The surface our binder covers on enoyl-CoA hydratase domain-containing protein 3, a mitochondrial protein, has two characters. One part is helical and mostly greasy, with alanines, leucines and threonines, plus a few charged side chains. The other is a short strand with its backbone free to pair. The binder, a 71-residue minibinder, lays one of its own strands beside that target strand and sets a helix and a loop against the target's helices.

Target: MHRDDAGDTSRSSTGHCLGAGCGTRAGCQLVAACDLAVASSTARFGTPGVKIGLFCSTPMVALSRAIGRKRVLRMLLTGEMIDAVTAETWGLINLVAEPQTLTEVTRSLAETVAGASALTLATGKEAFYRQIELSEDEAYRQMQETMAVNATTYDAQEGITAFLAKRPPVWQHR
Starting binder: MKLTKESVERLIRERLGREDSPLEVEEEDGQIIIRKKNPKPGDLRSIALFYEEGQEVDEEELERLLRVLAR

This is the structural model for those sequences.
């Protein structure tokens, strides 16, 4: 069983947070490590480790990168749960759906993402996660080059051509 | 179908692929969490979703969603 969402294996050696349920440490870590998340309106999220004398150190890595400092510290320091609407408002998840519509809502989102050029999305997503760890000046420097390279791809040119011709683009992922 | 860790894992095994499925199913606190295994920055569709365990879902609709997520 792995709880290392960001590929850093050192997380599994310490800071074990023993979940008692209610959207425990593992769930919050998984949500924060994914690009997007959709949850049932019945979902709850929490890091209750302090209630048993443990601090949820591993989940806080992903949480503090997903939501603001005071919000994550409230969860970590109190051990209290937040509901799905609060999680959405705080930016921990993207959407709340009723249980009976969750599959449809999620499929619609996934299809929207899948409808874009796979090359453009893969390049852009790689660049996004790289630049957020850089200084602002260095991030701009690198992203200007990334955008220039993207503009030369077949798919970028196809996208512009199709838009002007009012037709759907035909991606070749190159 | 009735949504459990076991029923989703069965659907993935039987309908989407056998031993190299890119999807992971977890059960935690009455929730079924479905996501891509070991998502990388280059993965196109790293979406996690949280279902309530035991809820009824349309099997065909779920299969279609899982196929998109597994790509």
């Amino acid at each position: 069983m792995h709880r290392d969402d960001a590929g850093d294996t050192s997380r599994s050696s310490t800071g074990h947070c023993l979940g008692a349920g209610c959207g425990t440490r593992a769930g919050c870590q998984l949500v924060a490590a994914c690009d997007l998340a959709v949850a049932s309106s019945t979902a709850r999220f929490g890091t209750p480790g302090v209630k048993i004398g443990l601090f949820c150190s591993t989940p806080m890595v992903a949480l503090s990168r997903a939501i603001g400092r005071k919000r994550v510290l409230r969860m970590l320091l109190t051990g209290e749960m937040i509901d799905a609407v609060t999680a959405e408002t705080w930016g921990l998840i993207n959407l709340v759906a009723e249980p009976q519509t969750l599959t449809e809502v999620t499929r619609s989102l996934a299809e929207t993402v899948a409808g874009a050029s796979a090359l453009t999305l893969a390049t852009g997503k790689e660049a996004f996660y790289r630049q957020i760890e850089l200084s602002e000046d260095e991030a701009y420097r690198q992203m200007q080059e990334t955008m220039a390279v993207n503009a030369t791809t077949y798919d970028a040119q196809e996208g512009i051509t199709a838009f002007l011709a009012k037709r759907p683009p035909v991606w070749q992922h190159r | 179908m009735k949504l459990t860790k076991e029923s989703v894992e069965r659907l993935i095994r039987e309908r989407l692929g056998r031993e190299d499925s890119p999807l992971e199913v977890e059960e935690e606190d009455g929730q079924i969490i479905i996501r891509k295994k070991n998502p990388k920055p280059g993965d196109l569709r790293s979406i996690a979703l949280f279902y309530e365990e035991g809820q009824e879902v349309d099997e065909e609709e779920l299969e279609r969603l899982l196929r998109v997520l597994a790509r």

Nobody has measured binding here: the structures, and every outcome I describe, are computed by a prediction model. "Ranks higher" therefore means predicted to be the better binder. Each step is compared with the incumbent, the best design so far, and only a design that ranks higher replaces it.

We begin with L49I/L62F, one replacement in the binder's strand 4 and one in its helix 2. The pair ranks higher and becomes the incumbent. In strand 4, L49 sits against the target's T106; I49 reaches both L102 and T106. At 62, leucine and phenylalanine alike only graze the target's T103. The visible gain is at 49, where a branched side chain may suit the strand, but the two changes came together.

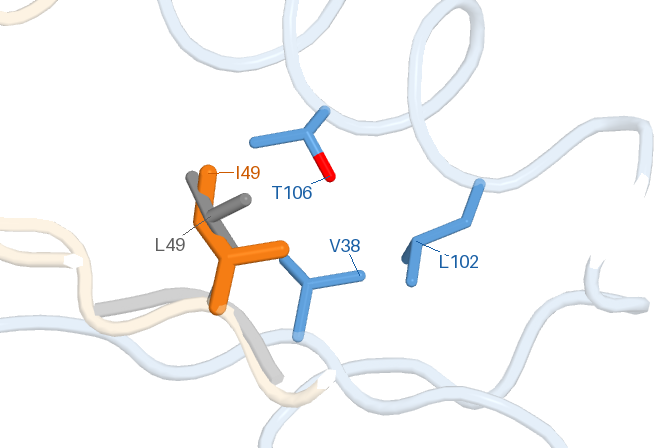
L49I in the binder, old side chain gray and new one orange, near target residues V38, L102 and T106 in blue. These views use one predicted model apiece and draw its polar contacts as dashes; only those that persist from model to model count as bonds in the text.

Now I49L/E52M, both in strand 4, the first restoring the original leucine. This design ranks far lower, and the incumbent stays. Before the change, I49 rests on the target's L102 and T106, and E52 on T42. Afterwards the model no longer settles on a placement it trusts, so there are no new contacts to interpret. Nor can we divide the blame between the two replacements.

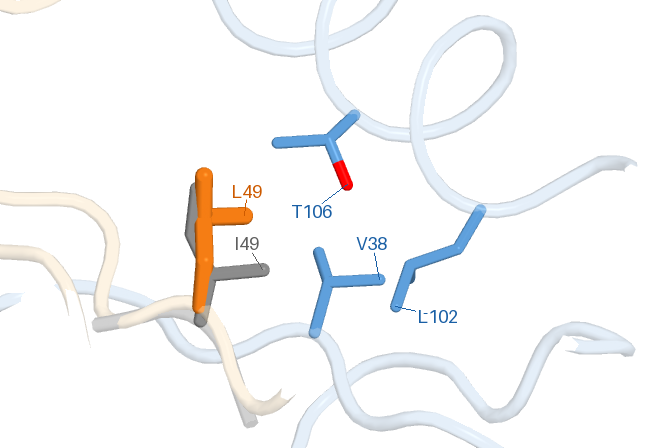
I49L in the binder, with target residues V38, L102 and T106.

The next pair is E26L/F50M, in strands 2 and 4. It ranks about level with the incumbent, which we keep. E26 has no steady partner, while L26 finds the target's L30. M50 keeps its strand pairing with V38 and S40 and its contact with A39 and F45, but gives up G27 and V31. One plausible reading is that greasy contact gained at 26 offsets contact lost at 50.

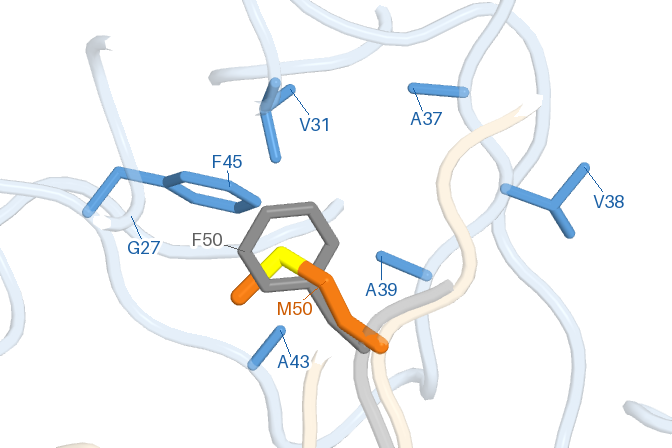
F50M in the binder, with target residues G27, V31, A37, V38, A39, A43 and F45.

Take L11F/R45Y: helix 1 and the loop before strand 4. It ranks higher, and both replacements carry forward. Position 11 touches nothing steadily on the target, before or after. R45 has no steady contact either, but Y45 lies against the target's A110, V113 and A114. An aromatic ring suits such a greasy patch, which is a likely reason for the gain, though the pair was never separated. Some polar contacts elsewhere disappear, so the change is not free.

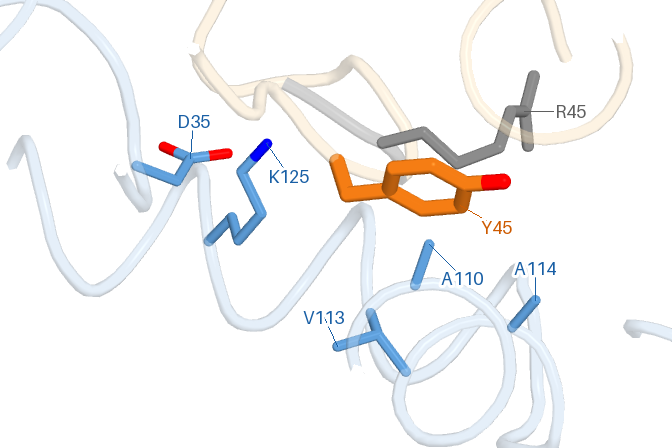
R45Y in the binder, with target residues D35, A110, V113, A114 and K125.

Back to strand 4, with F50K alone. It ranks higher, and lysine stays. F50 covers the target's G27, V31, A39 and F45. K50 lets go of G27 and V31, keeps A39 and F45, adds A43, and its side chain hydrogen-bonds to the backbone of R44. The strand pairing with V38 and S40 is unchanged. I infer that lysine works because it combines a long carbon chain with a polar end.

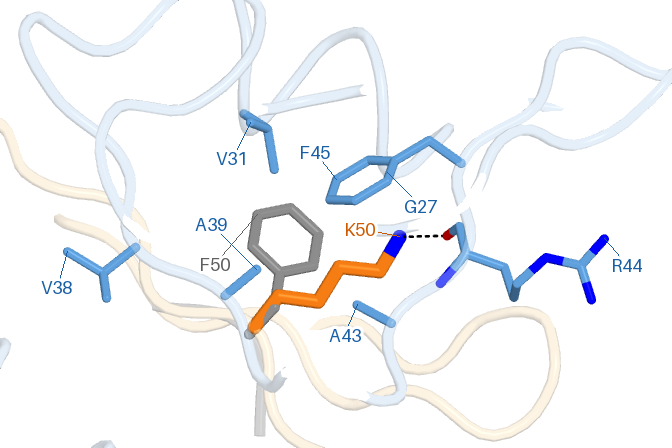
F50K in the binder, with target residues G27, V31, V38, A39, A43, R44 and F45.

E28D/D43E swaps acid for acid, in strand 2 and in the loop before strand 4. It ranks lower, so neither is kept. E28 touches the target's A26 and its side chain hydrogen-bonds to the backbone of G27; D28 only rests on G27. At 43, the binder's backbone loses its hydrogen bond to K125. Aspartate's shorter reach could explain the loss at 28, but the pair leaves each share unknown.

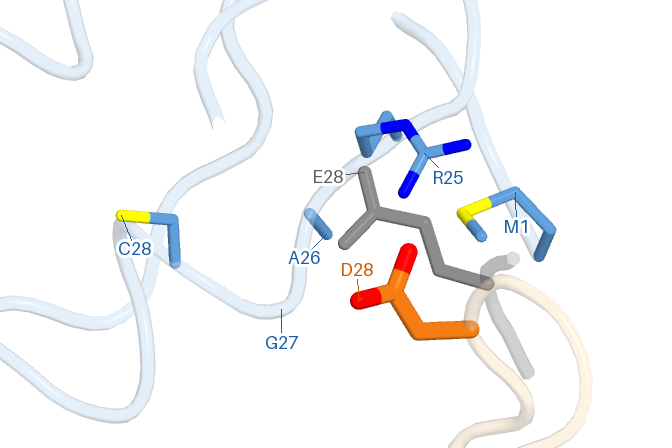
E28D in the binder, with target residues M1, R25, A26, G27 and C28.

What does a negative charge do in the middle of helix 2? L65E ranks far lower, and the incumbent holds. L65 nestles among the target's T103, T106 and R107. E65 still meets both threonines but not R107, even though their opposite charges might have been expected to attract. The likely cost is putting a charge where a greasy side chain was packed.

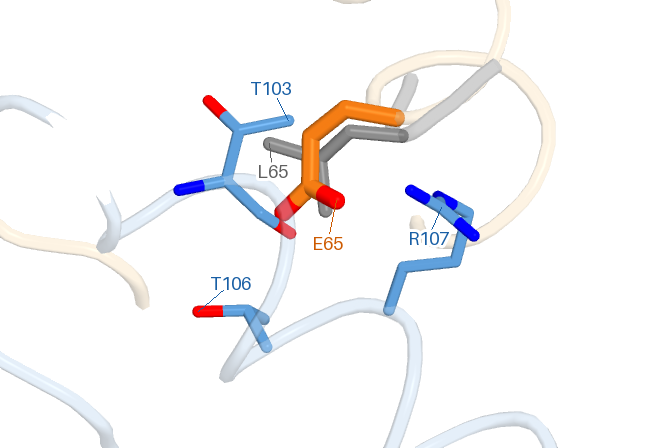
L65E in the binder, with target residues T103, T106 and R107.

One turn earlier in helix 2 comes E61K, which ranks lower and is dropped. E61 sits against the target's T103 with the like charge of E104 nearby. K61 should be more at ease beside E104, yet it only brushes both residues. Charge pairing with E104 would predict the opposite result, so the contacts leave this one largely unexplained.

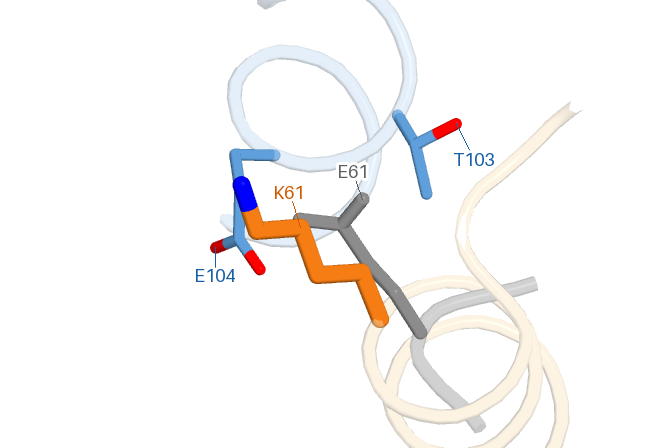
E61K in the binder, with target residues T103 and E104.

Two replacements in strand 3 follow, Q31R/R35D. Together they rank far lower, and the incumbent is untouched. R31 exchanges contact with the target's A43 for a side-chain hydrogen bond to the backbone of T42. D35 still lies against L30 and C34, but the hydrogen bond that R35's side chain makes to L30's backbone is gone. Aspartate is much shorter than arginine, a probable reason for that missing bond, though not proof of which change hurts more.

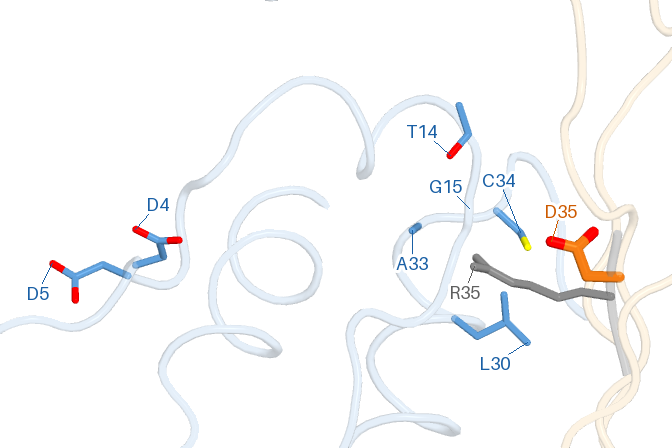
R35D in the binder, with target residues D4, D5, T14, G15, L30, A33 and C34.

Consider P39R/L44V, both in the loop between strands 3 and 4. The design ranks lower and is set aside. Residue 39 has no steady contact in either form. L44 touches the target's A114, A118 and L121; V44 keeps the last two and loses A114. Valine is smaller, so it plausibly fills this greasy spot less well, but P39R may also contribute.

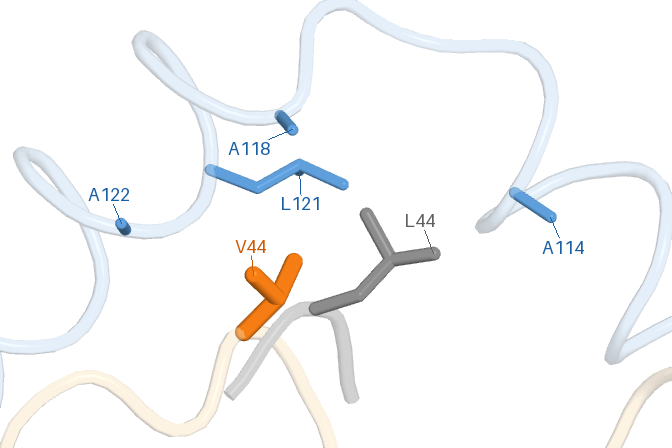
L44V in the binder, with target residues A114, A118, L121 and A122.

At the start of strand 4 we try S46Y. It ranks far lower, and serine remains. S46 rests on the target's C34, pairs through its backbone with D35 and L36, and also hydrogen-bonds to D35 through its side chain. Y46 keeps the strand pairing but loses those side-chain bonds. Tyrosine's bulk is probably a poor fit where a small polar residue sits snugly.

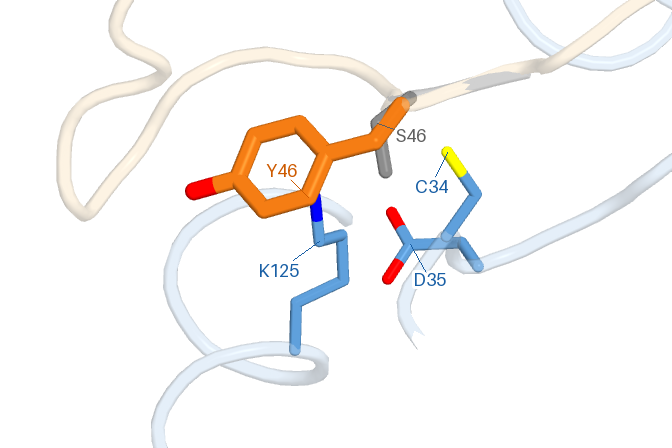
S46Y in the binder, with target residues C34, D35 and K125.

Two residues along, A48Q ranks far lower and goes no further. A48 lies against the target's V31, C34 and A37 while its backbone pairs with L36 and V38. With Q48 the whole binder shifts, that pairing disappears, and the glutamine meets only L30. A larger, polar side chain seems unsuited to the tight, greasy space that alanine occupies.

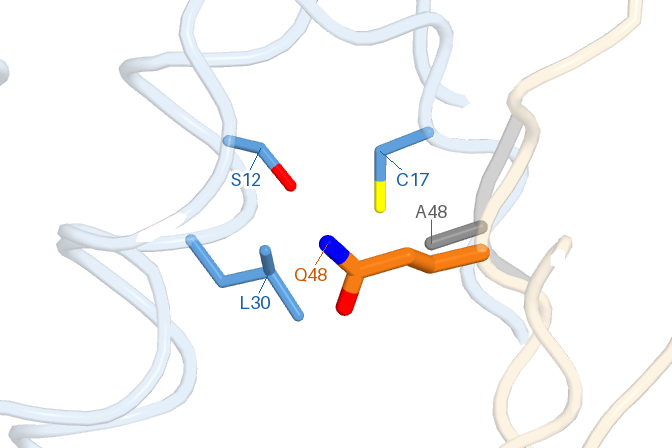
A48Q in the binder, the old binder laid onto the new pose, with target residues S12, C17 and L30.

Strand 2 again, with E26W by itself. It ranks higher, so tryptophan joins the incumbent. By this stage E26 already leans on the target's L30; W26 covers both A26 and L30. The broad aromatic surface is the likely advantage, and it outweighs a contact lost between the binder's V68 and the target's R107.

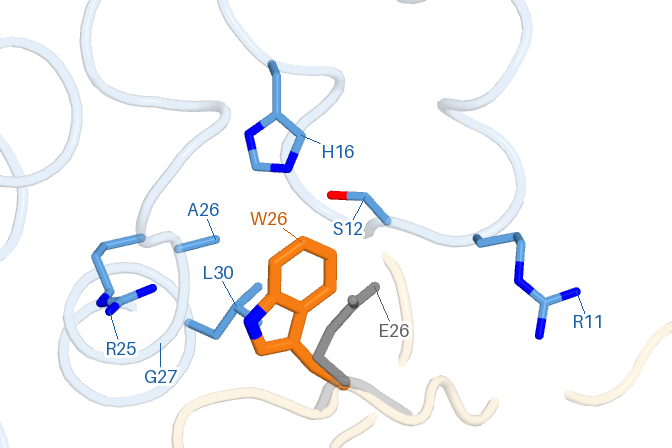
E26W in the binder, with target residues R11, S12, H16, R25, A26, G27 and L30.

Helix 2 gets another visit with L65F. This one ranks about level, and the incumbent keeps its leucine. Both side chains touch the target's T103, T106 and R107, which fits the idea that this position accepts greasy residues. Elsewhere the binder's D29 loses its salt bridge with the target's R25, so phenylalanine's fit comes without a net gain.

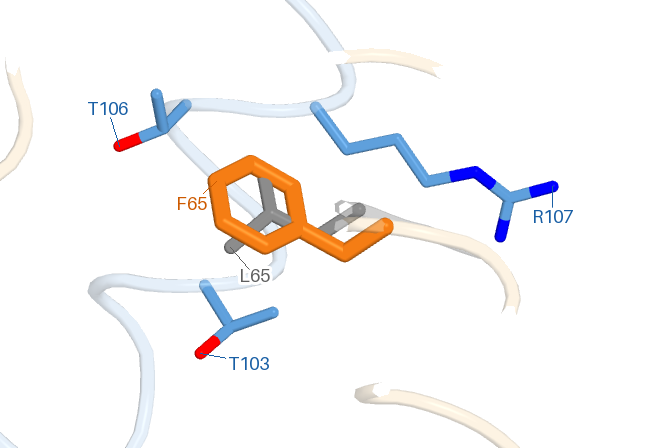
L65F in the binder, with target residues T103, T106 and R107.

G42V/S46R pairs a loop replacement with another try at 46. It ranks far lower and is not kept. V42 gains contact with the target's E126. R46 forms a salt bridge with D35 and a hydrogen bond to Y129, and also sits near the like charge of K125. So more contacts do not mean a better rank. Arginine, like tyrosine, is much bulkier than serine, which may matter here, though G42V clouds the reading.

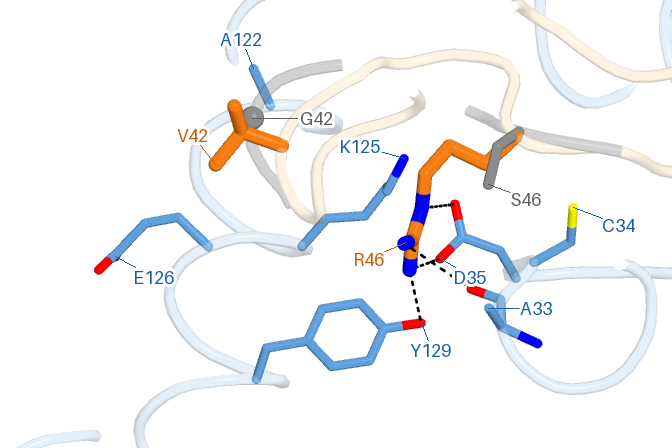
S46R and G42V in the binder, with target residues A33, C34, D35, A122, K125, E126 and Y129.

With L44G/Y51K we change a loop leucine and a strand 4 tyrosine. The design ranks far lower, leaving the incumbent in place. L44 loses its hold on the target's A118 and L121, and G44 instead pairs by backbone with G15. Y51 had rested on L102 and hydrogen-bonded to T103; K51 finds no steady partner. The binder sits in a different pose. Losing two side chains that anchor it is a reasonable explanation, but their shares cannot be separated.

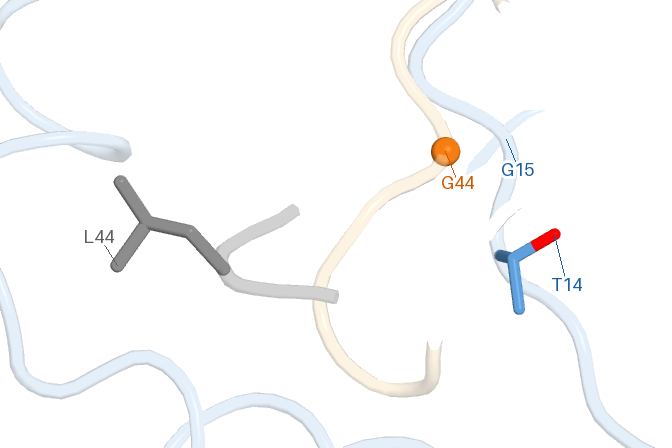
L44G in the binder, the old binder laid onto the new pose, with target residues T14 and G15.

Finally for helix 2, F62Y adds a single hydroxyl, and it ranks lower. Phenylalanine stays. Either side chain only skims the target's T103, so direct contact explains nothing. Other contacts do fade, including I49 with L102 and the hydrogen bond from Y51 to T103, but why a change at 62 should disturb them is unclear.

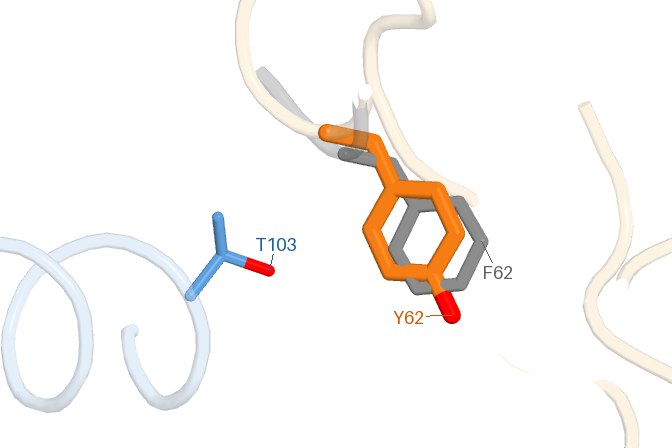
F62Y in the binder, with target residue T103.

The best design overall is therefore the incumbent that took in E26W. It carries L11F, E26W, R45Y, L49I, F50K and L62F, and it ranks far higher than the starting binder, with a confidently predicted interface.

Final binder: MKLTKESVERFIRERLGREDSPLEVWEEDGQIIIRKKNPKPGDLYSIAIKYEEGQEVDEEEFERLLRVLAR

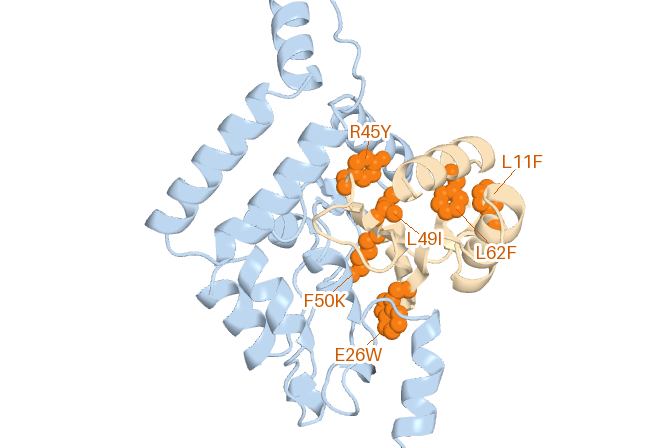
The whole final complex, target pale blue and binder pale orange, with the side chains that differ from the start as orange spheres.

So what does this target want from a binder, as far as the predictions go? They favor a strand 4 that pairs with target residues 35 to 40 and keeps small side chains facing it at 46 and 48: serine, then alanine. Bulk at 46 ranks far lower both times, once in a pair, and glutamine at 48 displaces the binder. Isoleucine looks better than leucine at 49, though only from paired changes. At 50, lysine does best, reaching along the strand to the backbone of R44.

Against the target's helices, the predictions favor greasy side chains: leucine or phenylalanine at 65, leucine at 44 and probably tyrosine at 45. A charge at 65 is one to avoid. In strand 2, a broad aromatic at 26 covers A26 and L30, while glutamate at 28 appears worth keeping. Q31 and R35 are also safer left alone, with the doubt that they were only changed together. And count contacts with caution: R46 gains several and still ranks far lower.